User: The target is the CCL2-like lectin domain-containing protein from Suillus.

Target sequence: MTQPFEPGTYVIVNRVPCPTNETLAITYNGPDQPLTVNIRTDSSRQRWIVQDYRHIDIENAKSLVPVDATDFQAVWDADLVQTAQKYNFVWIIQRTNSGYTIQDDIGTAFWGAVDAVDNAPLVVGSDTGDEKHRWSFERVL

Starting minibinder sequence: QVLIFRIPSNDLRESYYRGRKAVLAFYRENGLRDRLGDIYIFATEENGIVTLTIYFFVPVSQELKDRLYDYLERELN

Co-folded model of the target and the binder:
């Protein structure tokens, strides 16, 4: 059950669609802007490079890099996720029975689409087990 | 190489967040922002003490470690 998450480029979608039953994808909104969930389109703003991080022996440790700004990575900031110039911040991508969780390396800040509506902020918090804290990764190539 | 810093707290999440921001601020304020790729920051909690661990992937001077330790003491405790 410890098969590595394959590095690659992905669209990251919440397990819960918006009320109009459209898929919500993690969206990059430019530097110094929080990530949101938005209705999935064909936009590069919704594509993420998932890379292995191997400097420390932490299972499933990844960096999440927006394809539109490859010198940046997703980082935790307060109750939100935003991007910053790359440093060694990692996310843990963990398989569950109902999709993947994305959390910090100490398990305190789980990605969630708490308001599962178009353009809602991506918020980090405790994992409640709700489907809004569960993600699917669709590989793009 | 590691630097270990202890924070009296039962709140792992807040202490980790504050600790991480303080280390990043130290690096930026001291002209070391291009060296942020050389460190990794981790935290654990046990018995009311949060232990912040900073791993250095390249050698750093004892002077830098001492200045960082003193900075963390001022900012976190």
């Amino acid at each position: 059950m410890t098969q590595p998450f394959e590095p690659g480029t992905y669209v990251i979608v919440n397990r819960v669609p918006c009320p109009t039953n459209e898929t919500l994808a993690i969206t990059y909104n430019g530097p110094d802007q929080p990530l949101t969930v938005n209705i999935r389109t064909d936009s590069s703003r919704q594509r993420w490079i998932v890379q292995d991080y191997r400097h420390i022996d932490i299972e499933n440790a990844k960096s999440l890099v927006p394809v539109d700004a490859t010198d940046f990575q997703a980082v935790w900031d307060a109750d939100l996720v935003q991007t910053a110039q790359k440093y060694n911040f990692v996310w843990i991508i963990q398989r569950t029975n109902s999709g993947y969780t994305i959390q910090d390396d100490i398990g305190t800040a789980f990605w969630g689409a708490v308001d599962a509506v178009d353009n809602a902020p991506l918020v980090v918090g405790s994992d409640t087990g709700d489907e809004k804290h569960r993600w699917s990764f669709e590989r793009v190539l | 190489q590691v630097l270990i810093f202890r924070i009296p707290s039962n709140d792992l999440r807040e202490s980790y967040y504050r600790g991480r921001k303080a280390v990043l601020a130290f690096y930026r304020e001291n002209g070391l922002r291009d060296r942020l790729g050389d460190i990794y920051i981790f935290a654990t909690e046990e018995n009311g003490i949060v232990t912040l661990t900073i791993y250095f992937f390249v050698p750093v001077s004892q002077e830098l470690k001492d200045r960082l330790y003193d900075y963390l003491e001022r900012e976190l405790n």

All structures and effects here are computed, with each outcome drawn from a comparison of predicted interfaces rather than from measurement.

What happens if the binder changes leucine 24 to tryptophan and tyrosine 40 to alanine?

Advisor: This mutant is predicted to diminish binding sharply, so the starting design remains the reference. Leu24, on the first helix, rests against the target's Tyr87. Tyr40, on the second strand, lies against the target's Tyr53, Ile56, Ile58 and Val90 and hydrogen-bonds to its Asp105. The mutant cannot be placed reliably. Alanine may leave that hydrophobic patch bare, or tryptophan may crowd the target's Tyr87.

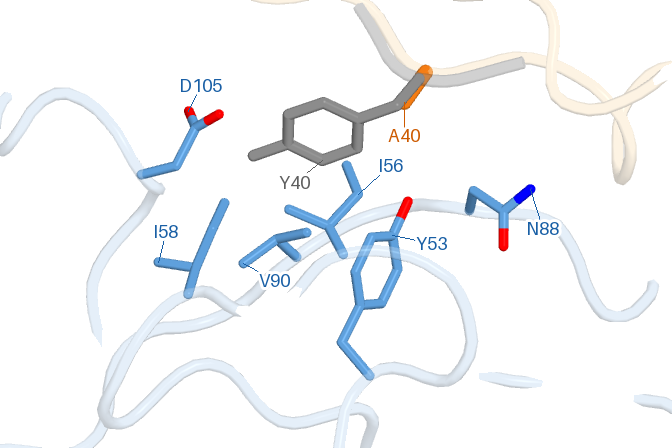
Tyrosine 40 to alanine near the target's Ile56, Ile58, Val90 and Asp105, with the old side chain gray, the new one orange and target residues blue. Dashes in these pictures mark polar contacts in a single prediction; the text counts only contacts that most of the models share.

User: What about tyrosine 16 to lysine with tyrosine 17 to phenylalanine?

Advisor: Predicted binding is about unchanged, and the reference stays. On the first helix, Lys16 still meets the target's Trp76 and Ile106, trading a hydrogen bond to Asp105 for salt bridges with Asp104 and Asp105. Phe17 keeps the ring contacts with the target's Trp76, Asp77 and Ala78 but lacks the hydroxyl for hydrogen bonding. Gains and losses may cancel.

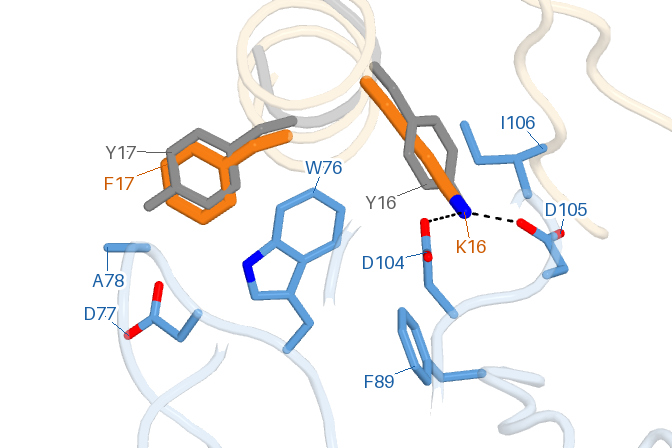
Tyrosine 16 to lysine and tyrosine 17 to phenylalanine beside the target's Trp76, Asp77, Asp104 and Asp105.

User: And phenylalanine 42 to tyrosine?

Advisor: It leaves predicted binding much the same and is not kept. Either ring reaches from the second strand to the target's Asp105 and Ile106, and the added hydroxyl finds no evident partner.

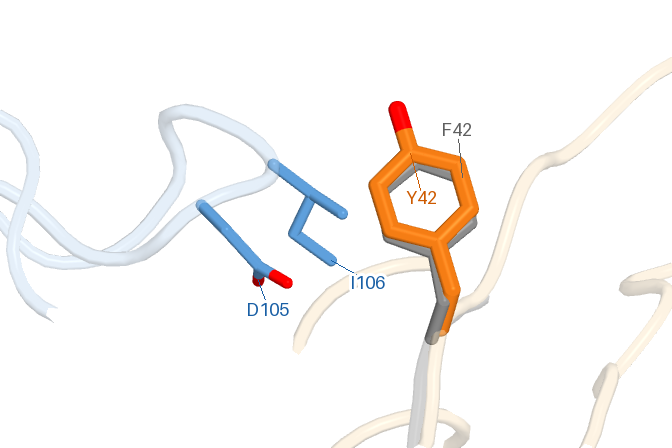
Phenylalanine 42 to tyrosine beside the target's Asp105 and Ile106.

User: What does glycine 37 to isoleucine do?

Advisor: The substitution is predicted to boost binding, and this mutant becomes the reference. Position 37, on the second helix, makes a backbone hydrogen bond to the target's Asn88 both before and after, so the contacts don't explain the gain. Replacing a flexible glycine may steady this segment.

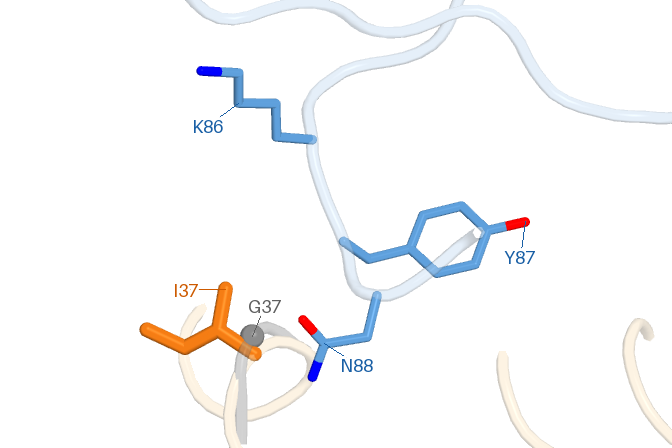
Glycine 37 to isoleucine near the target's Lys86, Tyr87 and Asn88.

User: How about phenylalanine 42 to valine with alanine 43 to glycine?

Advisor: Together they are predicted to diminish binding, so both are dropped. Val42 only grazes the target's Asp105 and loses the ring's contact with Ile106, while position 43 hardly reaches the target's Ile106 in either form. Valine may be too short, or glycine may loosen the strand.

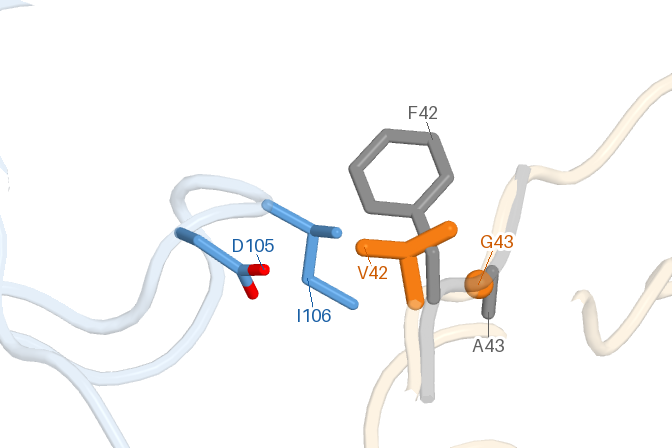
Phenylalanine 42 to valine and alanine 43 to glycine near the target's Asp105 and Ile106.

User: Suppose we change tyrosine 16 to isoleucine and phenylalanine 57 to tyrosine.

Advisor: Little change in binding is predicted, and the reference holds. Ile16 retains contact with the target's Trp76 and Ile106 without the hydrogen bond to Asp105. In a binder loop, Tyr57 lies against the target's His55 and Ile56 as phenylalanine does. The binder's Arg20 gains a salt bridge to the target's Asp105, while its Lys21 loses one to the target's Asp77, perhaps an even exchange.

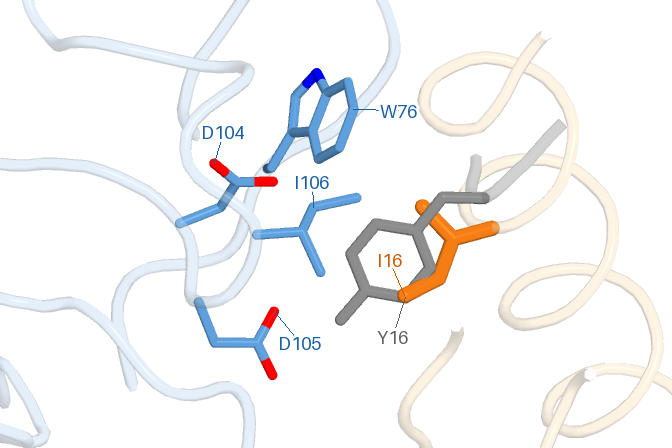
Tyrosine 16 to isoleucine near the target's Trp76, Asp105 and Ile106.

User: What comes of arginine 13 to glutamate?

Advisor: Reversing this charge is predicted to diminish binding, and arginine stays. From the first helix, Arg13 lies against the target's Trp76 and Thr108 and hydrogen-bonds to the backbone of its Val124. The mutant's placement is uncertain. Glutamate is shorter, cannot donate that bond and may be repelled by the target's nearby Asp79.

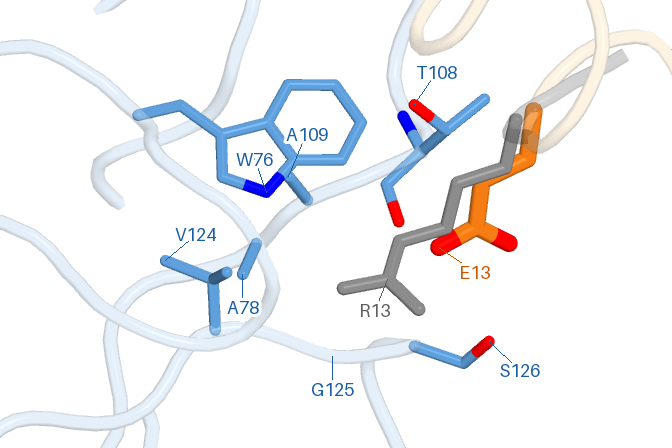
Arginine 13 to glutamate near the target's Trp76, Thr108 and Val124.

User: And arginine 33 to lysine?

Advisor: The predicted effect is negligible, so the reference is unchanged. Arg33, on the second helix, hydrogen-bonds to the target's Gln85, which lysine merely brushes. That particular bond seems dispensable here, at least while the positive charge remains.

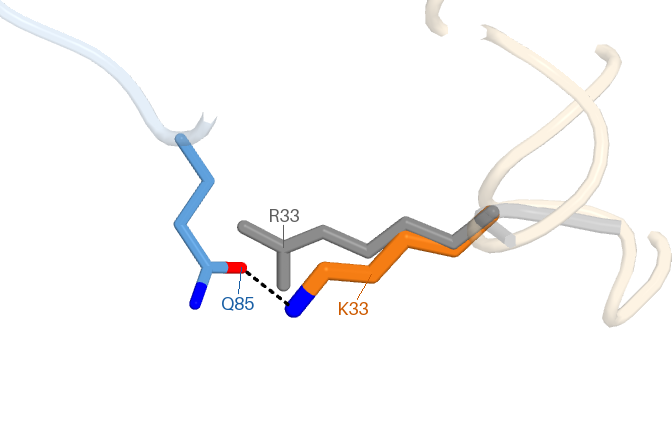
Arginine 33 to lysine beside the target's Gln85.

User: What about arginine 13 to lysine with phenylalanine 57 to valine?

Advisor: This pair is predicted to diminish binding greatly and is discarded. No dependable complex emerges. Lysine keeps the charge but may not reproduce arginine's fit against the target's Trp76, Thr108 and Val124, while valine removes the ring that meets the target's His55 and Ile56. Either could be responsible.

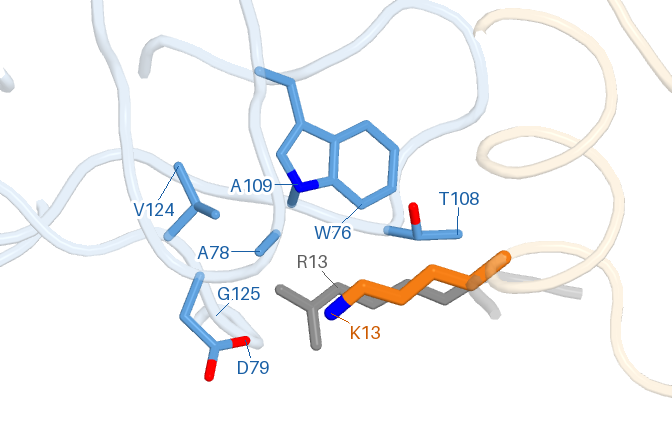
Arginine 13 to lysine near the target's Trp76, Asp79, Thr108 and Val124.

User: How does tyrosine 16 to glutamate with leucine 64 to phenylalanine fare?

Advisor: It is predicted to boost binding substantially, making this mutant the reference. Glu16 still meets the target's Ile106 but gives up Trp76 and the hydrogen bond to Asp105. Position 64, on the third helix, has no consistent target contact before or after. Elsewhere, the binder's Arg20 settles against the target's Tyr87, and its Arg33 engages Gln85 more closely. The substituted residues' own contacts don't explain the gain. The binder may seat itself differently, but neither substitution can be credited alone.

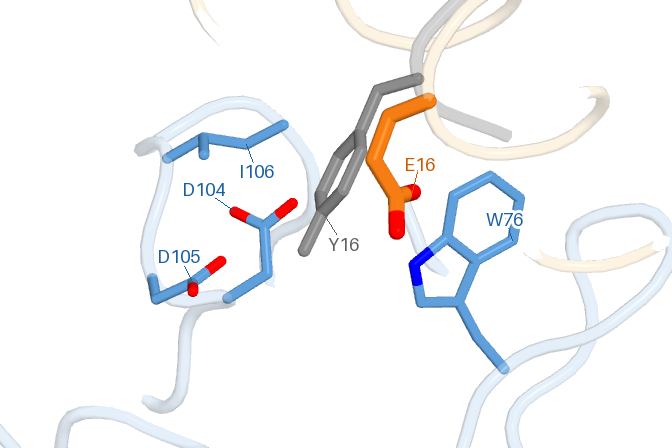
Tyrosine 16 to glutamate near the target's Trp76, Asp104, Asp105 and Ile106.

User: What about tyrosine 17 to leucine with arginine 33 to histidine?

Advisor: The combination is predicted to diminish binding severely, and the reference stands. Leu17 touches only the target's Trp76, losing the hydrogen bonds to Asp77 and the Ala78 backbone. His33 bonds to the target's Gln85 but loses arginine's hold on the backbone of Gln85 and Lys86. The binder's Glu16 also ends up near the target's like-charged Asp105. Since the Phe17 mutant was tolerated, the missing ring may matter more than the hydroxyl, though histidine could share the blame.

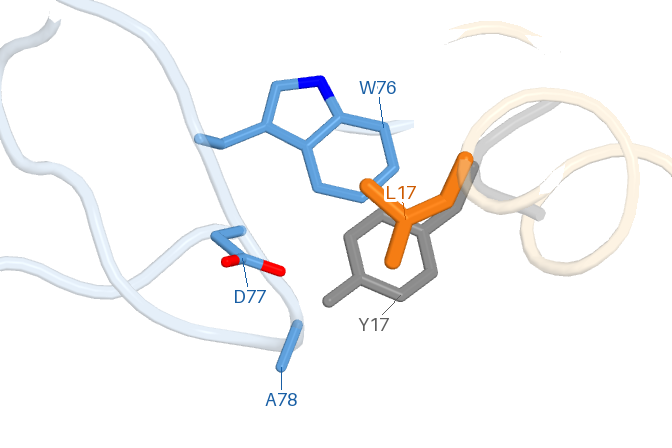
Tyrosine 17 to leucine beside the target's Trp76, Asp77 and Ala78.

User: And leucine 36 to isoleucine with phenylalanine 57 to leucine?

Advisor: These are predicted to diminish binding, so neither is kept. On the second helix, Ile36 preserves the contact with the target's Tyr87. Leu57, however, only skims the target's His55 and Ile56, and the binder's Tyr55 also loses touch with Ile56. This suggests a preference for a ring at 57, although the substitution is not isolated.

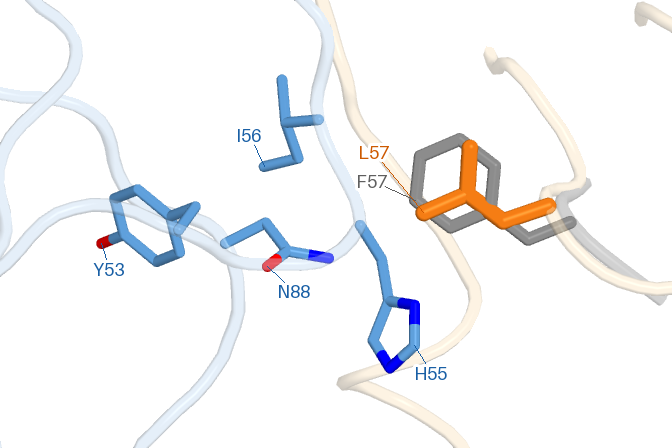
Phenylalanine 57 to leucine near the target's His55, Ile56 and Asn88.

User: What happens with aspartate 34 to leucine and isoleucine 41 to valine?

Advisor: The mutant is predicted to diminish binding heavily and is set aside. It has no trustworthy placement. In the reference, Asp34 on the second helix just grazes the target's Gln85, and Ile41 on the second strand just grazes its Asp105. Such faint contacts don't explain the loss, which might arise within the binder's own fold.

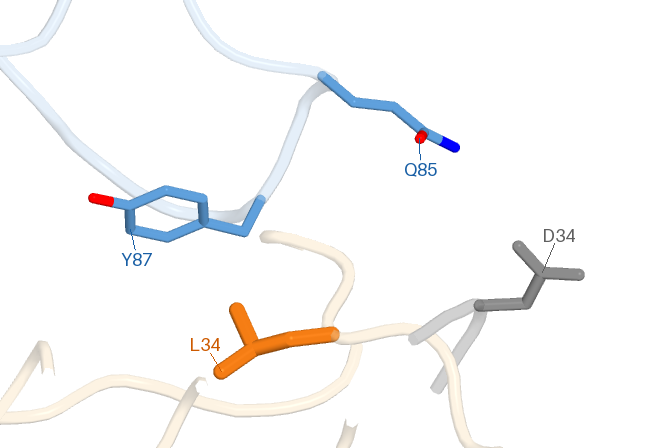
Aspartate 34 to leucine, laid onto the reference's pose, near the target's Gln85 and Tyr87.

User: How about arginine 33 to glutamate?

Advisor: On its own, this is predicted to diminish binding sharply, so arginine remains. Arg33 lies along the target's Gln85 and hydrogen-bonds to the backbone of Gln85 and Lys86, whereas the mutant's position is unresolved. Glutamate cannot donate to backbone carbonyls. Given the earlier tolerance of lysine, a long, positive side chain seems to suit this site.

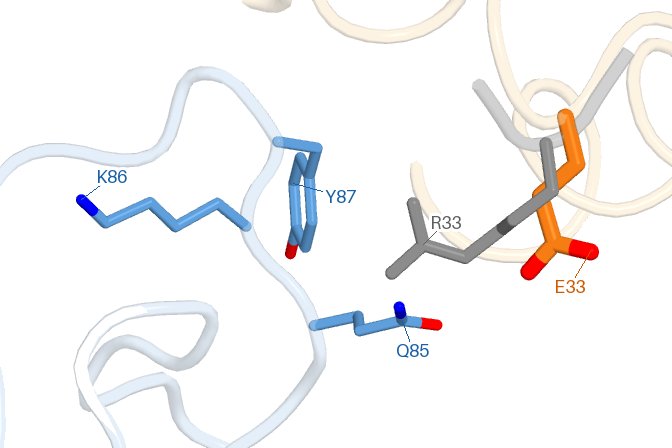
Arginine 33 to glutamate near the target's Gln85, Lys86 and Tyr87.

User: What about glutamate 16 to threonine with phenylalanine 42 to arginine?

Advisor: Predicted binding stays roughly level, and the reference is retained. Thr16 meets the target's Trp76 as well as Ile106, while Arg42 leaves the target's Asp105 and Ile106 for Ile58. The binder's Arg13 gains contacts with the target's Gly125 and Ser126, but its Leu12 loses Ile106 and Thr108. Neither Glu16 nor a ring at 42 appears essential, though the substitutions may compensate for each other.

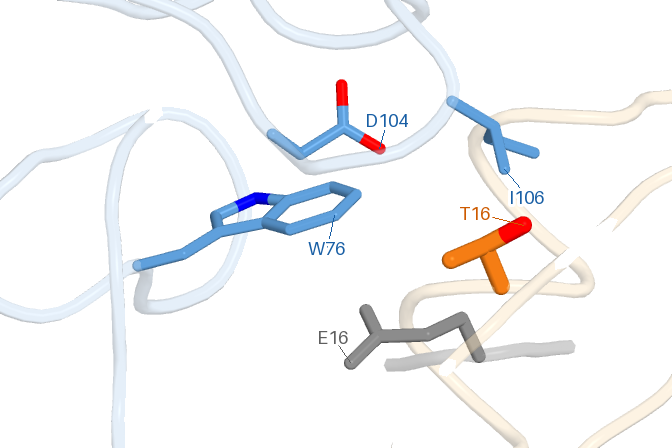
Glutamate 16 to threonine near the target's Trp76, Asp104 and Ile106.

User: And the binder's threonine 53 to serine?

Advisor: Removing that methyl group is predicted to boost binding, and the mutant becomes the reference. This third-strand position makes no lasting target contact in either form. A few contacts elsewhere even disappear, including the binder's Tyr40 against the target's Tyr53. The contacts don't account for the gain, which may be an indirect effect on the binder's sheet.

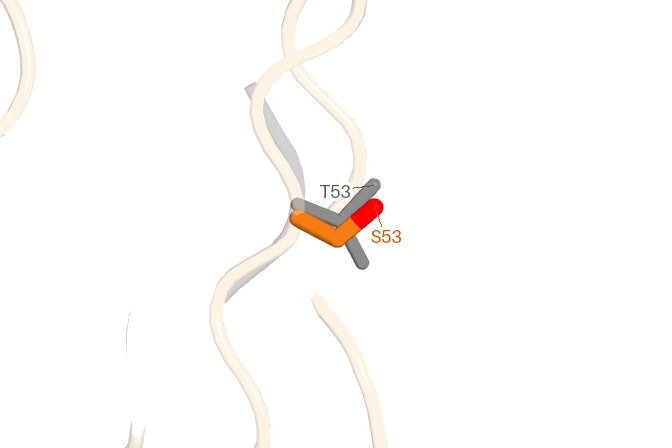
Threonine 53 to serine, with no target residue close enough to be drawn.

User: What does arginine 20 to tyrosine do?

Advisor: It is predicted to diminish binding greatly and is not adopted. From the first helix, Arg20 hydrogen-bonds to the target's Trp76 backbone and Tyr87, and lies against Tyr87 and Phe89. The mutant cannot be positioned with confidence. A rigid ring probably cannot match arginine's flexible reach and hydrogen bonding among these aromatic residues.

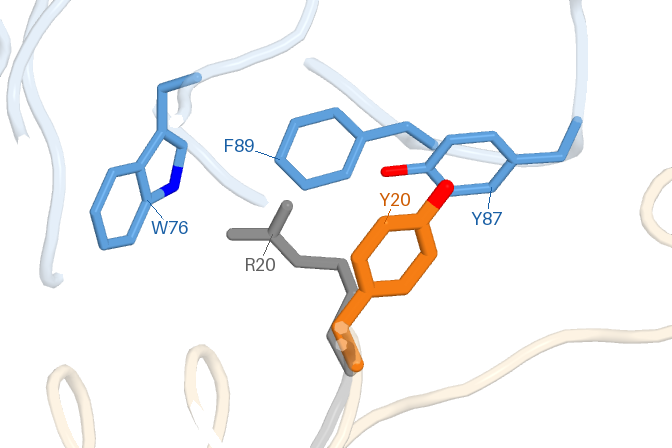
Arginine 20 to tyrosine, laid onto the reference's pose, near the target's Trp76, Tyr87 and Phe89.

User: And arginine 20 to isoleucine with phenylalanine 42 to methionine?

Advisor: This too is predicted to diminish binding severely, leaving the reference in place. No reliable arrangement emerges. Isoleucine cannot make arginine's hydrogen bonds to the target's Trp76 and Tyr87, and methionine replaces the ring beside its Asp105 and Ile106. Losing Arg20 is the likelier cause, since replacing it alone was so costly, but Met42 may contribute.

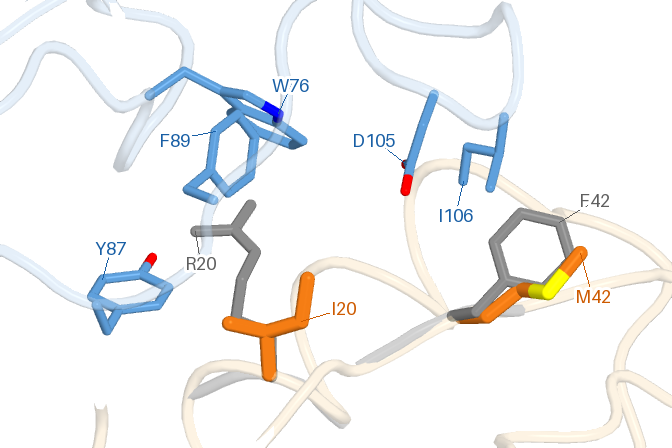
Arginine 20 to isoleucine and phenylalanine 42 to methionine, laid onto the reference's pose, near the target's Trp76, Tyr87, Phe89, Asp105 and Ile106.

User: Which design comes out best overall?

Advisor: The current reference, which carries tyrosine 16 to glutamate, glycine 37 to isoleucine, threonine 53 to serine and leucine 64 to phenylalanine. It is predicted to bind far better than the start, with a confidently modelled interface.

Its sequence is: QVLIFRIPSNDLRESEYRGRKAVLAFYRENGLRDRLIDIYIFATEENGIVTLSIYFFVPVSQEFKDRLYDYLERELN

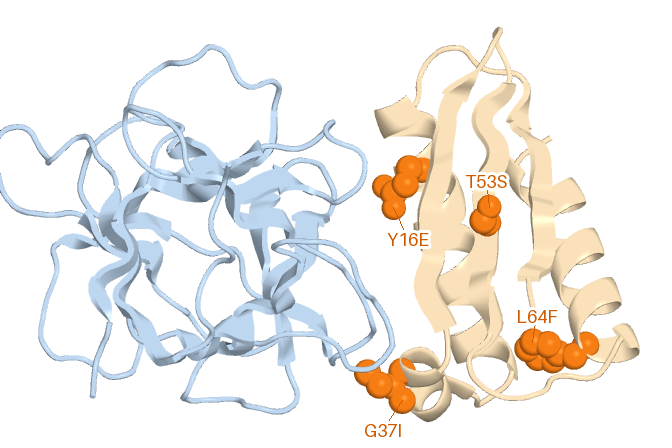
The whole final complex, with the target pale blue, the binder pale orange and side chains that differ from the start as orange spheres.

User: What does this target want from a binder?

Advisor: The predictions favor arginine at binder position 20, between the target's Trp76, Tyr87 and Phe89, and at 13, reaching its Trp76, Asp79 and Val124. Position 33 appears to prefer a long, positive side chain beside the target's Gln85.

They also favor aromatic rings at binder position 17, against the target's Trp76 and Asp77, at 40, over its Ile56, Ile58 and Val90, and at 57, beside its His55 and Ile56, although that evidence comes from paired substitutions. The backbone of binder residues 37 and 39 hydrogen-bonds to the target's Asn88, and isoleucine, which meets the target's Tyr87 in the final model, is preferred over glycine at 37.

On the binder, position 16 accepts varied chemistry, and 42 tolerates long or aromatic side chains. Ser53 and the pairing of Glu16 with Phe64 are favored for reasons the contacts leave open. The predictions argue against glutamate at 13 or 33 and against replacing Arg20. More tentatively, they disfavor aliphatic residues at 17, 40 and 57, valine at 42 with glycine at 43, and leucine at 34 with valine at 41.